# Side-chain preferences of a minibinder against a bacterial acyltransferase

A largely nonpolar protein surface poses a problem of fit: many side chains can cover it, but they must match its contours without stranding polar groups away from water. This site on 1-acyl-sn-glycerol-3-phosphate acyltransferase from Bacillota presented aliphatic and aromatic side chains, mostly on helices, with lysines at either end. All structures and outcomes described here were computed, and none was verified experimentally.

Target sequence: MLYKVIRQLFAWIFQIFYRWDVQGRENLPDEGAFLLCANHISWWDPPLMGAVTSRTVRFMAKEELFKIPVFGKILPKVNAFPVKRDSADRRAIKTALDTLKSGGVVGIFPEGTRSKTDDLLPPQAGVGLIAVKSEAPVVPAAIVGPYKLFRPIQVRIGKPMTFPQHYGTRVKAEHLEDTAQKIMEEIGRLRKV

Starting binder, 63 residues: MSEEEENTILVLLLLQVIKIDFYDEMIDDVREAGGGGEELIRIIRAFKSGSESTFDALMRLVQ

The binder met the target mainly through its first helix, with further contacts from its second. Each mutant was made from the current lead, initially the starting design, and compared with it.

## Along the first helix

The first mutant carried aspartate in place of Glu6 and tyrosine in place of Phe22. Benchmarked against the current lead, it ranked far lower for predicted binding. Glu6 had formed a salt bridge with target Lys77, while Phe22 had nestled among target Phe17, Tyr18, Trp44 and Leu149. The mutant could not be placed reliably. A shortened acidic side chain or a hydroxyl in nonpolar surroundings might have been responsible, but the two were not separated.

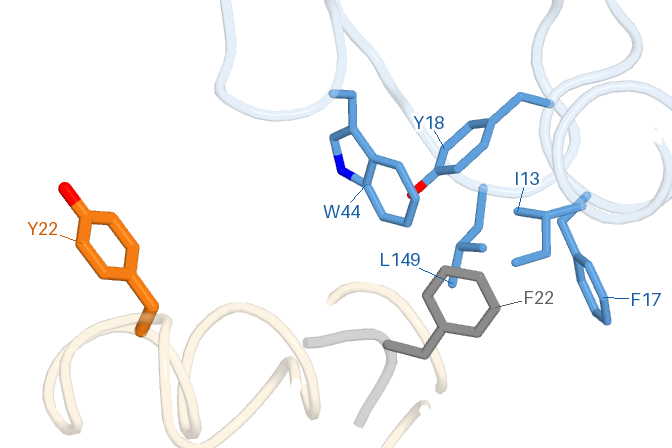
Tyrosine (orange) in place of binder Phe22 (gray), overlaid on the earlier pose, with target residues including Phe17, Tyr18 and Trp44 in blue. Dashes in these pictures mark polar contacts in a single prediction; the text goes by what most predictions agree on, which may be fewer bonds.

As far as predicted binding went, lysine in place of Leu15 together with arginine in place of Glu25 was detrimental. Leu15 had touched target Leu9, and Glu25 had lain against target Lys148 and Leu149, hydrogen bonding to the latter's backbone. No dependable complex emerged. Either new positive charge could have been unwelcome, one beside a leucine and the other near a lysine.

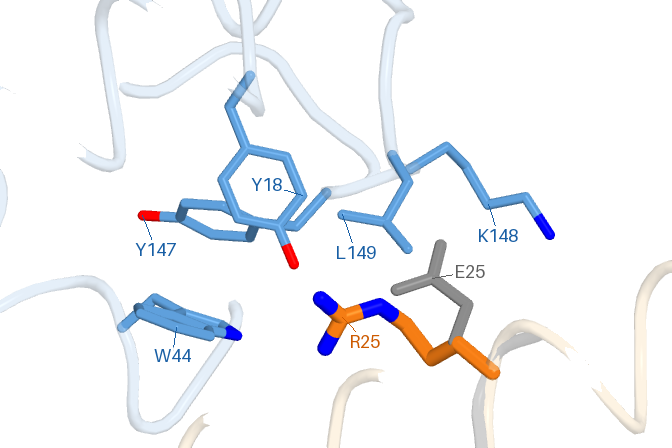
Arginine in place of binder Glu25, overlaid on the earlier pose, with target Tyr18, Lys148 and Leu149.

With phenylalanine in place of Ile18, binding was predicted to be greatly reduced. Ile18 had sat in the middle of the interface against target Phe10, Ile13 and Trp44. The mutant's position was uncertain, but a rigid ring plausibly needed more room than these bulky neighbours allowed.

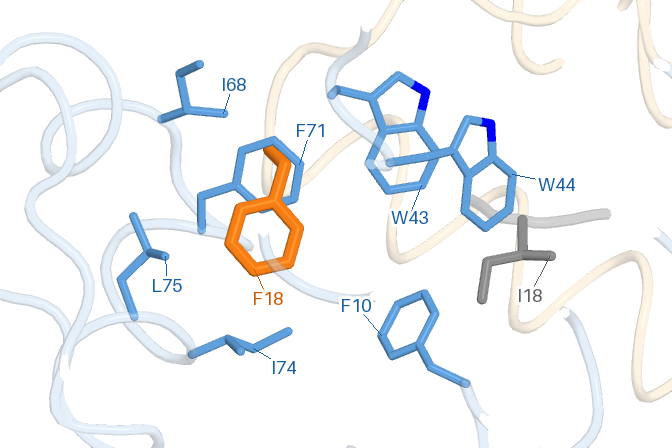
Phenylalanine in place of binder Ile18, overlaid on the earlier pose, with target Phe10, Trp43, Trp44 and Phe71.

The mutant with tryptophan in place of Asn7 ranked far below the current lead for computed binding. Asn7 had contacted target Leu2 and hydrogen bonded to target Lys77, and no trustworthy arrangement was found after the edit. An indole is much larger than an amide and lacks its accepting oxygen, so crowding and loss of the hydrogen bond were both possible causes.

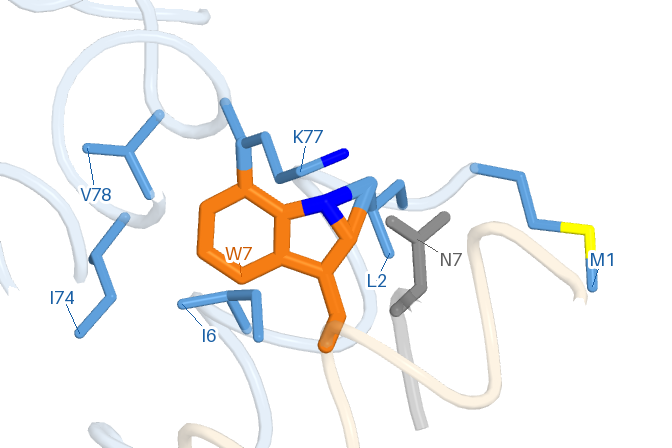
Tryptophan in place of binder Asn7, with target Leu2, Ile6, Ile74 and Lys77.

## The aromatic cluster and neighbouring loop

For modelled binding, methionine in place of Phe22 was roughly neutral, and it was not retained. Methionine kept contact with target Phe17 and Leu149 but gave up Tyr18 and Trp44. Elsewhere, binder Glu6 gained a salt bridge with target Lys73, binder Val62 left that lysine, and binder Met59 reached target Val70. A flexible nonpolar chain seemed an adequate substitute for the ring.

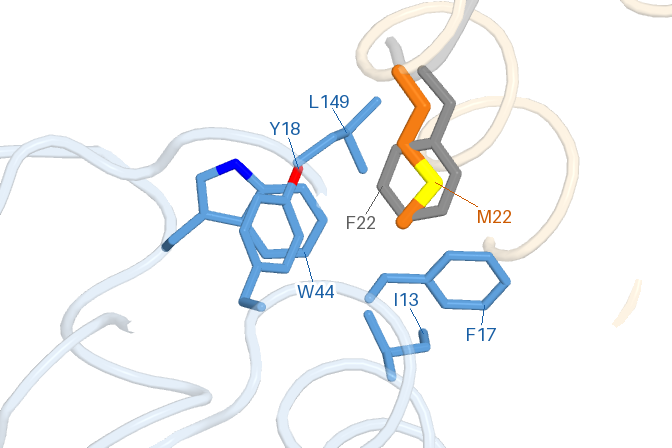
Methionine in place of binder Phe22, with target Phe17, Tyr18, Trp44 and Leu149.

With tyrosine in place of Glu25, expected binding fell sharply. Glutamate had hydrogen bonded to the backbone of target Leu149, whereas the mutant had no well-defined binding mode. The phenol may have been too bulky to make the same approach to the loop.

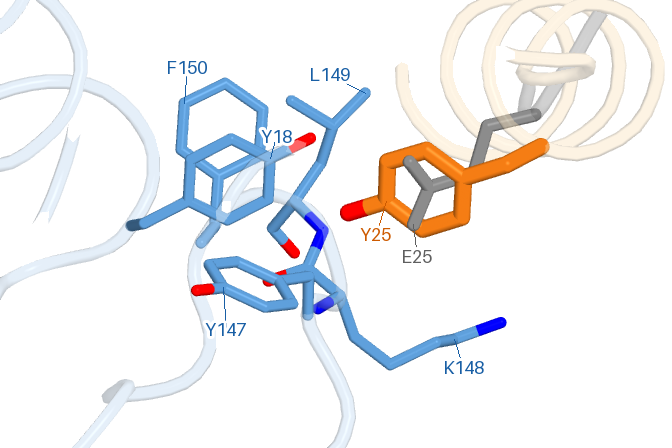
Tyrosine in place of binder Glu25, overlaid on the earlier pose, with target Tyr147, Lys148, Leu149 and Phe150.

Compared with the current lead, glutamine in place of Glu25 ranked higher for predicted binding and was carried forward. Gln25 preserved both the packing against target Leu149 and the hydrogen bond to its backbone, left target Lys148, and added a hydrogen bond to target Tyr18. Binder Asp21 also gained a hydrogen bond to target Trp43 and contact with Trp44. An amide of nearly glutamate's size, able to donate as well as accept hydrogen bonds, probably suited this partly nonpolar setting better than a charge.

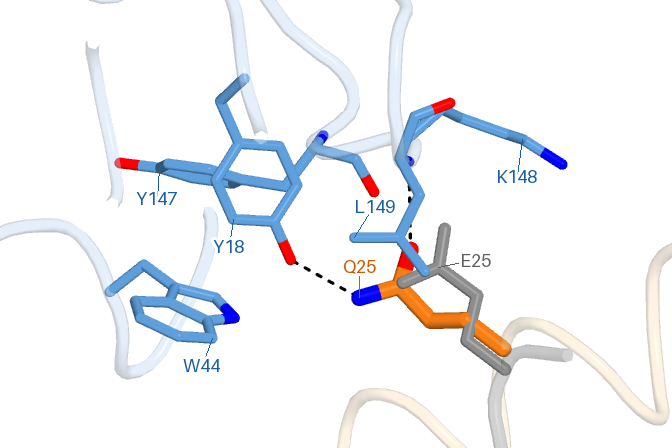
Glutamine in place of binder Glu25, with target Tyr18, Trp44, Lys148 and Leu149.

## The second helix

In terms of computed binding, methionine in place of Gly50 was beneficial, and this mutant became the current lead. Neither residue made persistent contact with the target, so the contacts did not explain the gain. Methionine favors helices more than glycine does and may have steadied the binder's second helix.

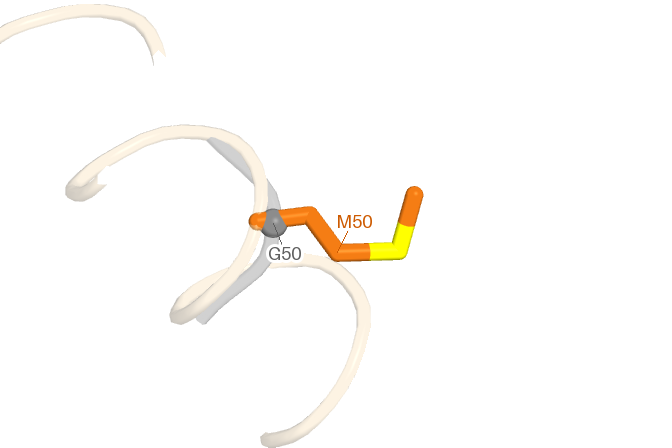
Methionine in place of binder Gly50, with no target residue near enough to be drawn.

## The hydrophobic face and its borders

With leucine in place of Ile18, binding was predicted to be much weaker. Isoleucine had fitted against target Phe10, Ile13 and Trp44, but its isomer yielded no reliable complex. Taken with the phenylalanine mutant, this suggested that the position depended on shape, perhaps on branching close to the backbone, as well as hydrophobicity.

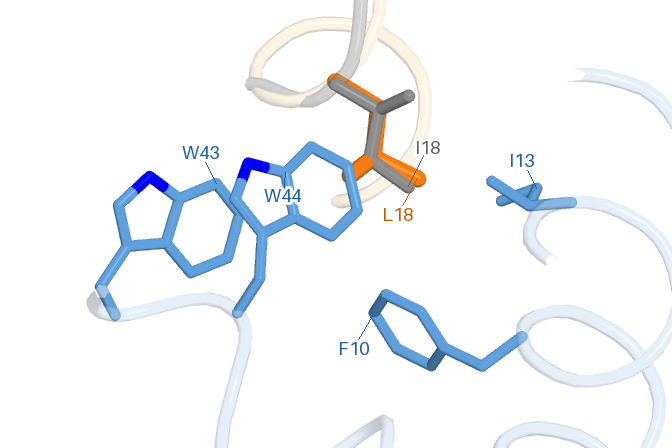
Leucine in place of binder Ile18, with target Phe10, Ile13, Trp43 and Trp44.

The mutant with valine in place of Leu10 ranked about level with the current lead for modelled binding and was set aside. Leucine had rested on target Lys73, Ile74 and Lys77. Valine kept Ile74 and Lys77, and binder Glu6 added packing against the latter. A smaller nonpolar residue apparently covered enough of this patch.

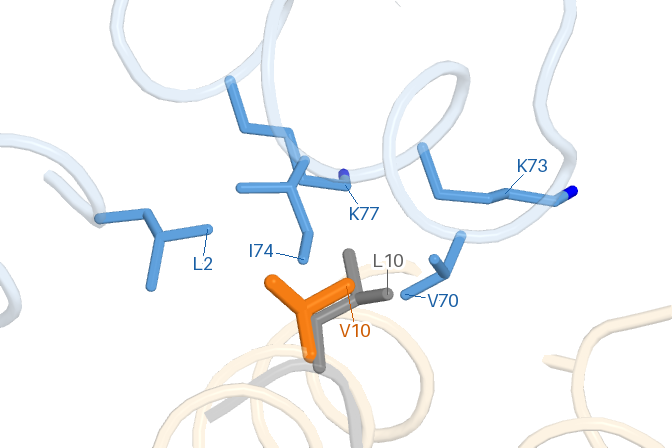
Valine in place of binder Leu10, with target Lys73, Ile74 and Lys77.

As for predicted binding, alanine in place of Leu13 combined with isoleucine in place of Leu15 was beneficial, and both edits entered the current lead. Ala13 only grazed target Val70, against which leucine had packed, while Ile15 maintained the contact with target Leu9. No new contact accounted for the improvement, and neither edit could be credited alone.

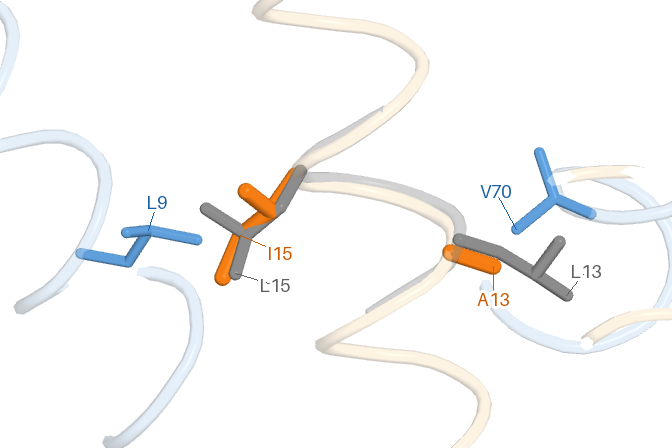
Alanine in place of binder Leu13 and isoleucine in place of binder Leu15, with target Val70 and Leu9.

With phenylalanine in place of Leu14, computed binding was greatly reduced. Leucine had spanned target Ile6, Phe10 and Ile74; the ring kept Phe10 and Ile74 but lost Ile6. A broad, flat side chain probably fitted this space less well than a compact aliphatic one.

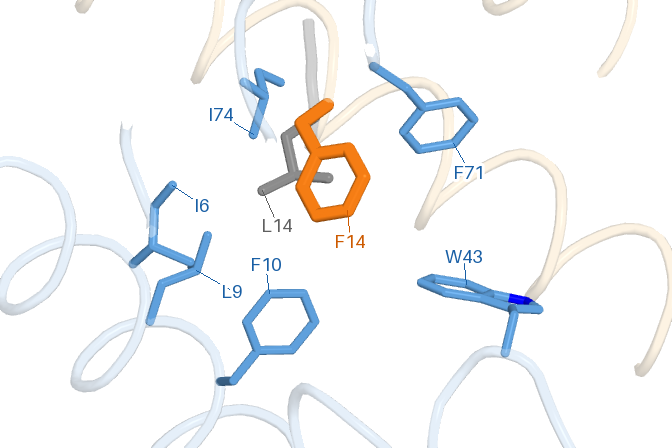
Phenylalanine in place of binder Leu14, with target Ile6, Phe10, Phe71 and Ile74.

Against the current lead, a mutant with valine in place of Leu14 and glycine in place of Gln63 ranked about equally for predicted binding, and neither edit was kept. Val14 reached target Ile6 and Phe10 but no longer Ile74, while the binder's terminal residue only brushed target Lys73 in either form. Binder Ile18 gained contact with target Leu9, and binder Met59 lost target Pro69. Less bulk at position 14 appeared tolerable, at least in this pairing.

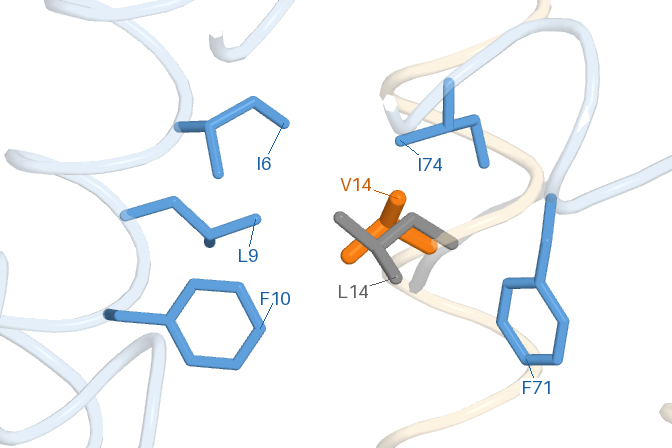
Valine in place of binder Leu14, with target Ile6, Leu9, Phe10 and Ile74.

For expected binding, lysine in place of Leu14 together with arginine in place of Phe22 was strongly detrimental. Leu14 had lain against target Ile6, Phe10 and Ile74, and Phe22 against the target's aromatic cluster and Leu149. The mutant found no convincing placement. Burying charge in either patch would probably be costly, although each edit's share remained unknown.

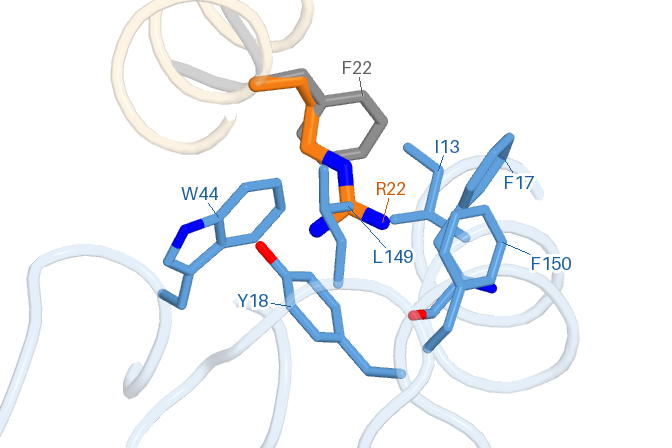
Arginine in place of binder Phe22, overlaid on the earlier pose, with target Phe17, Tyr18, Trp44 and Leu149.

With methionine in place of Phe22, now in the updated lead, predicted binding was roughly maintained, and phenylalanine stayed. Methionine touched target Phe17, Tyr18 and Leu149 but again missed Trp44. Binder Gln25 shifted its packing from target Leu149 to Tyr18, and binder Asp21 lost its hydrogen bond to target Trp43. Similar outcomes in both backgrounds suggested that this position did not require an aromatic ring.

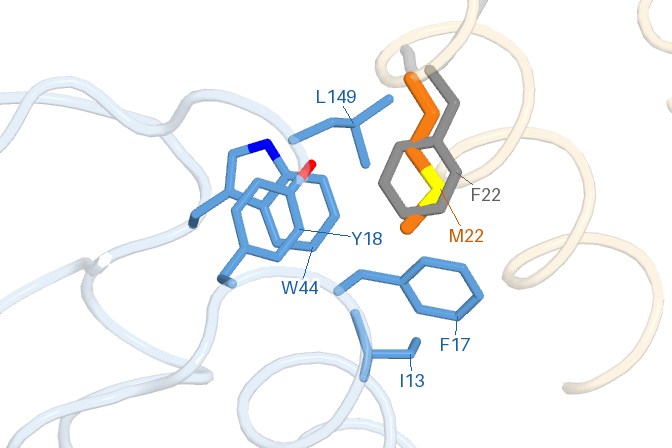
Methionine in place of binder Phe22, with target Ile13, Phe17, Tyr18, Trp44 and Leu149.

Isoleucine in place of Leu14 ranked about even with the current lead for computed binding and was not adopted. It preserved the contacts with target Ile6, Phe10 and Ile74, although binder Met59 lost touch with target Pro69. Position 14 thus seemed less sensitive to branching than position 18.

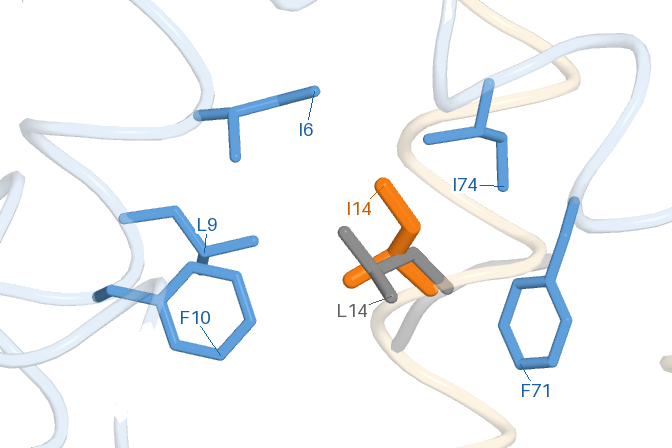
Isoleucine in place of binder Leu14, with target Ile6, Phe10 and Ile74.

As far as modelled binding went, aspartate in place of Leu10 was severely detrimental. Aspartate still touched target Lys73 and Ile74 and exchanged packing against Lys77 for a salt bridge, but binder Glu6 lost its own bridge to that lysine. One ion pair had replaced another, probably at the cost of holding a carboxylate against a nonpolar side chain.

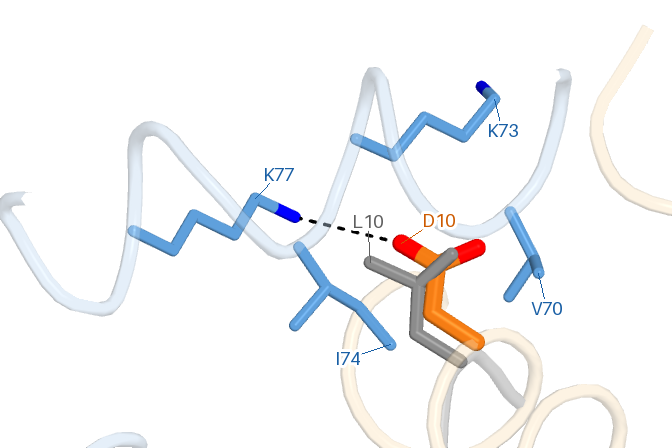
Aspartate in place of binder Leu10, with target Val70, Lys73, Ile74 and Lys77.

## The whole interface

The best design carried alanine in place of Leu13, isoleucine in place of Leu15, glutamine in place of Glu25 and methionine in place of Gly50. It ranked far above the start for predicted binding, and its interface was modelled with confidence.

Final binder: MSEEEENTILVLALIQVIKIDFYDQMIDDVREAGGGGEELIRIIRAFKSMSESTFDALMRLVQ

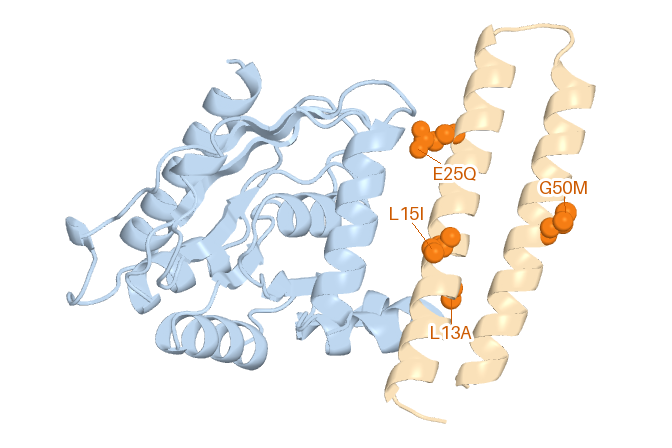
The final complex, with the target in pale blue, the binder in pale orange and side chains that differ from the start as orange spheres.

The predictions favored a nonpolar stripe on the binder's first helix, at positions 10, 14, 18 and 22. Position 18 preferred isoleucine against target Phe10, Ile13 and Trp44. The others were more tolerant: leucine or valine at 10, phenylalanine or methionine at 22, and leucine, isoleucine or probably valine at 14. Alanine at 13 and isoleucine at 15 were favored as a pair, as was methionine at 50, away from the target.

Polar groups bordered this stripe. Glutamine was preferred at 25, where it linked target Tyr18 and the Leu149 backbone. Binder Glu6 and Asn7 engaged target Lys77, binder Asp21 hydrogen bonded to target Trp43 and Trp44, and binder Glu32 paired with target Lys148. On the binder's second helix, Phe55, Met59 and Val62 covered the target's Pro69, Val70 and Lys73 patch, though they were never varied.

The predictions argued against aromatic residues at 7, 14, 18 and 25, leucine at 18 and aspartate at 10. Paired edits also counselled caution, with less certainty, over positive charge at 14, 15, 22 or 25, aspartate at 6 and tyrosine at 22. Overall, they favored closely fitting nonpolar side chains in the centre, with modestly sized hydrogen-bonding groups and salt bridges around the edge.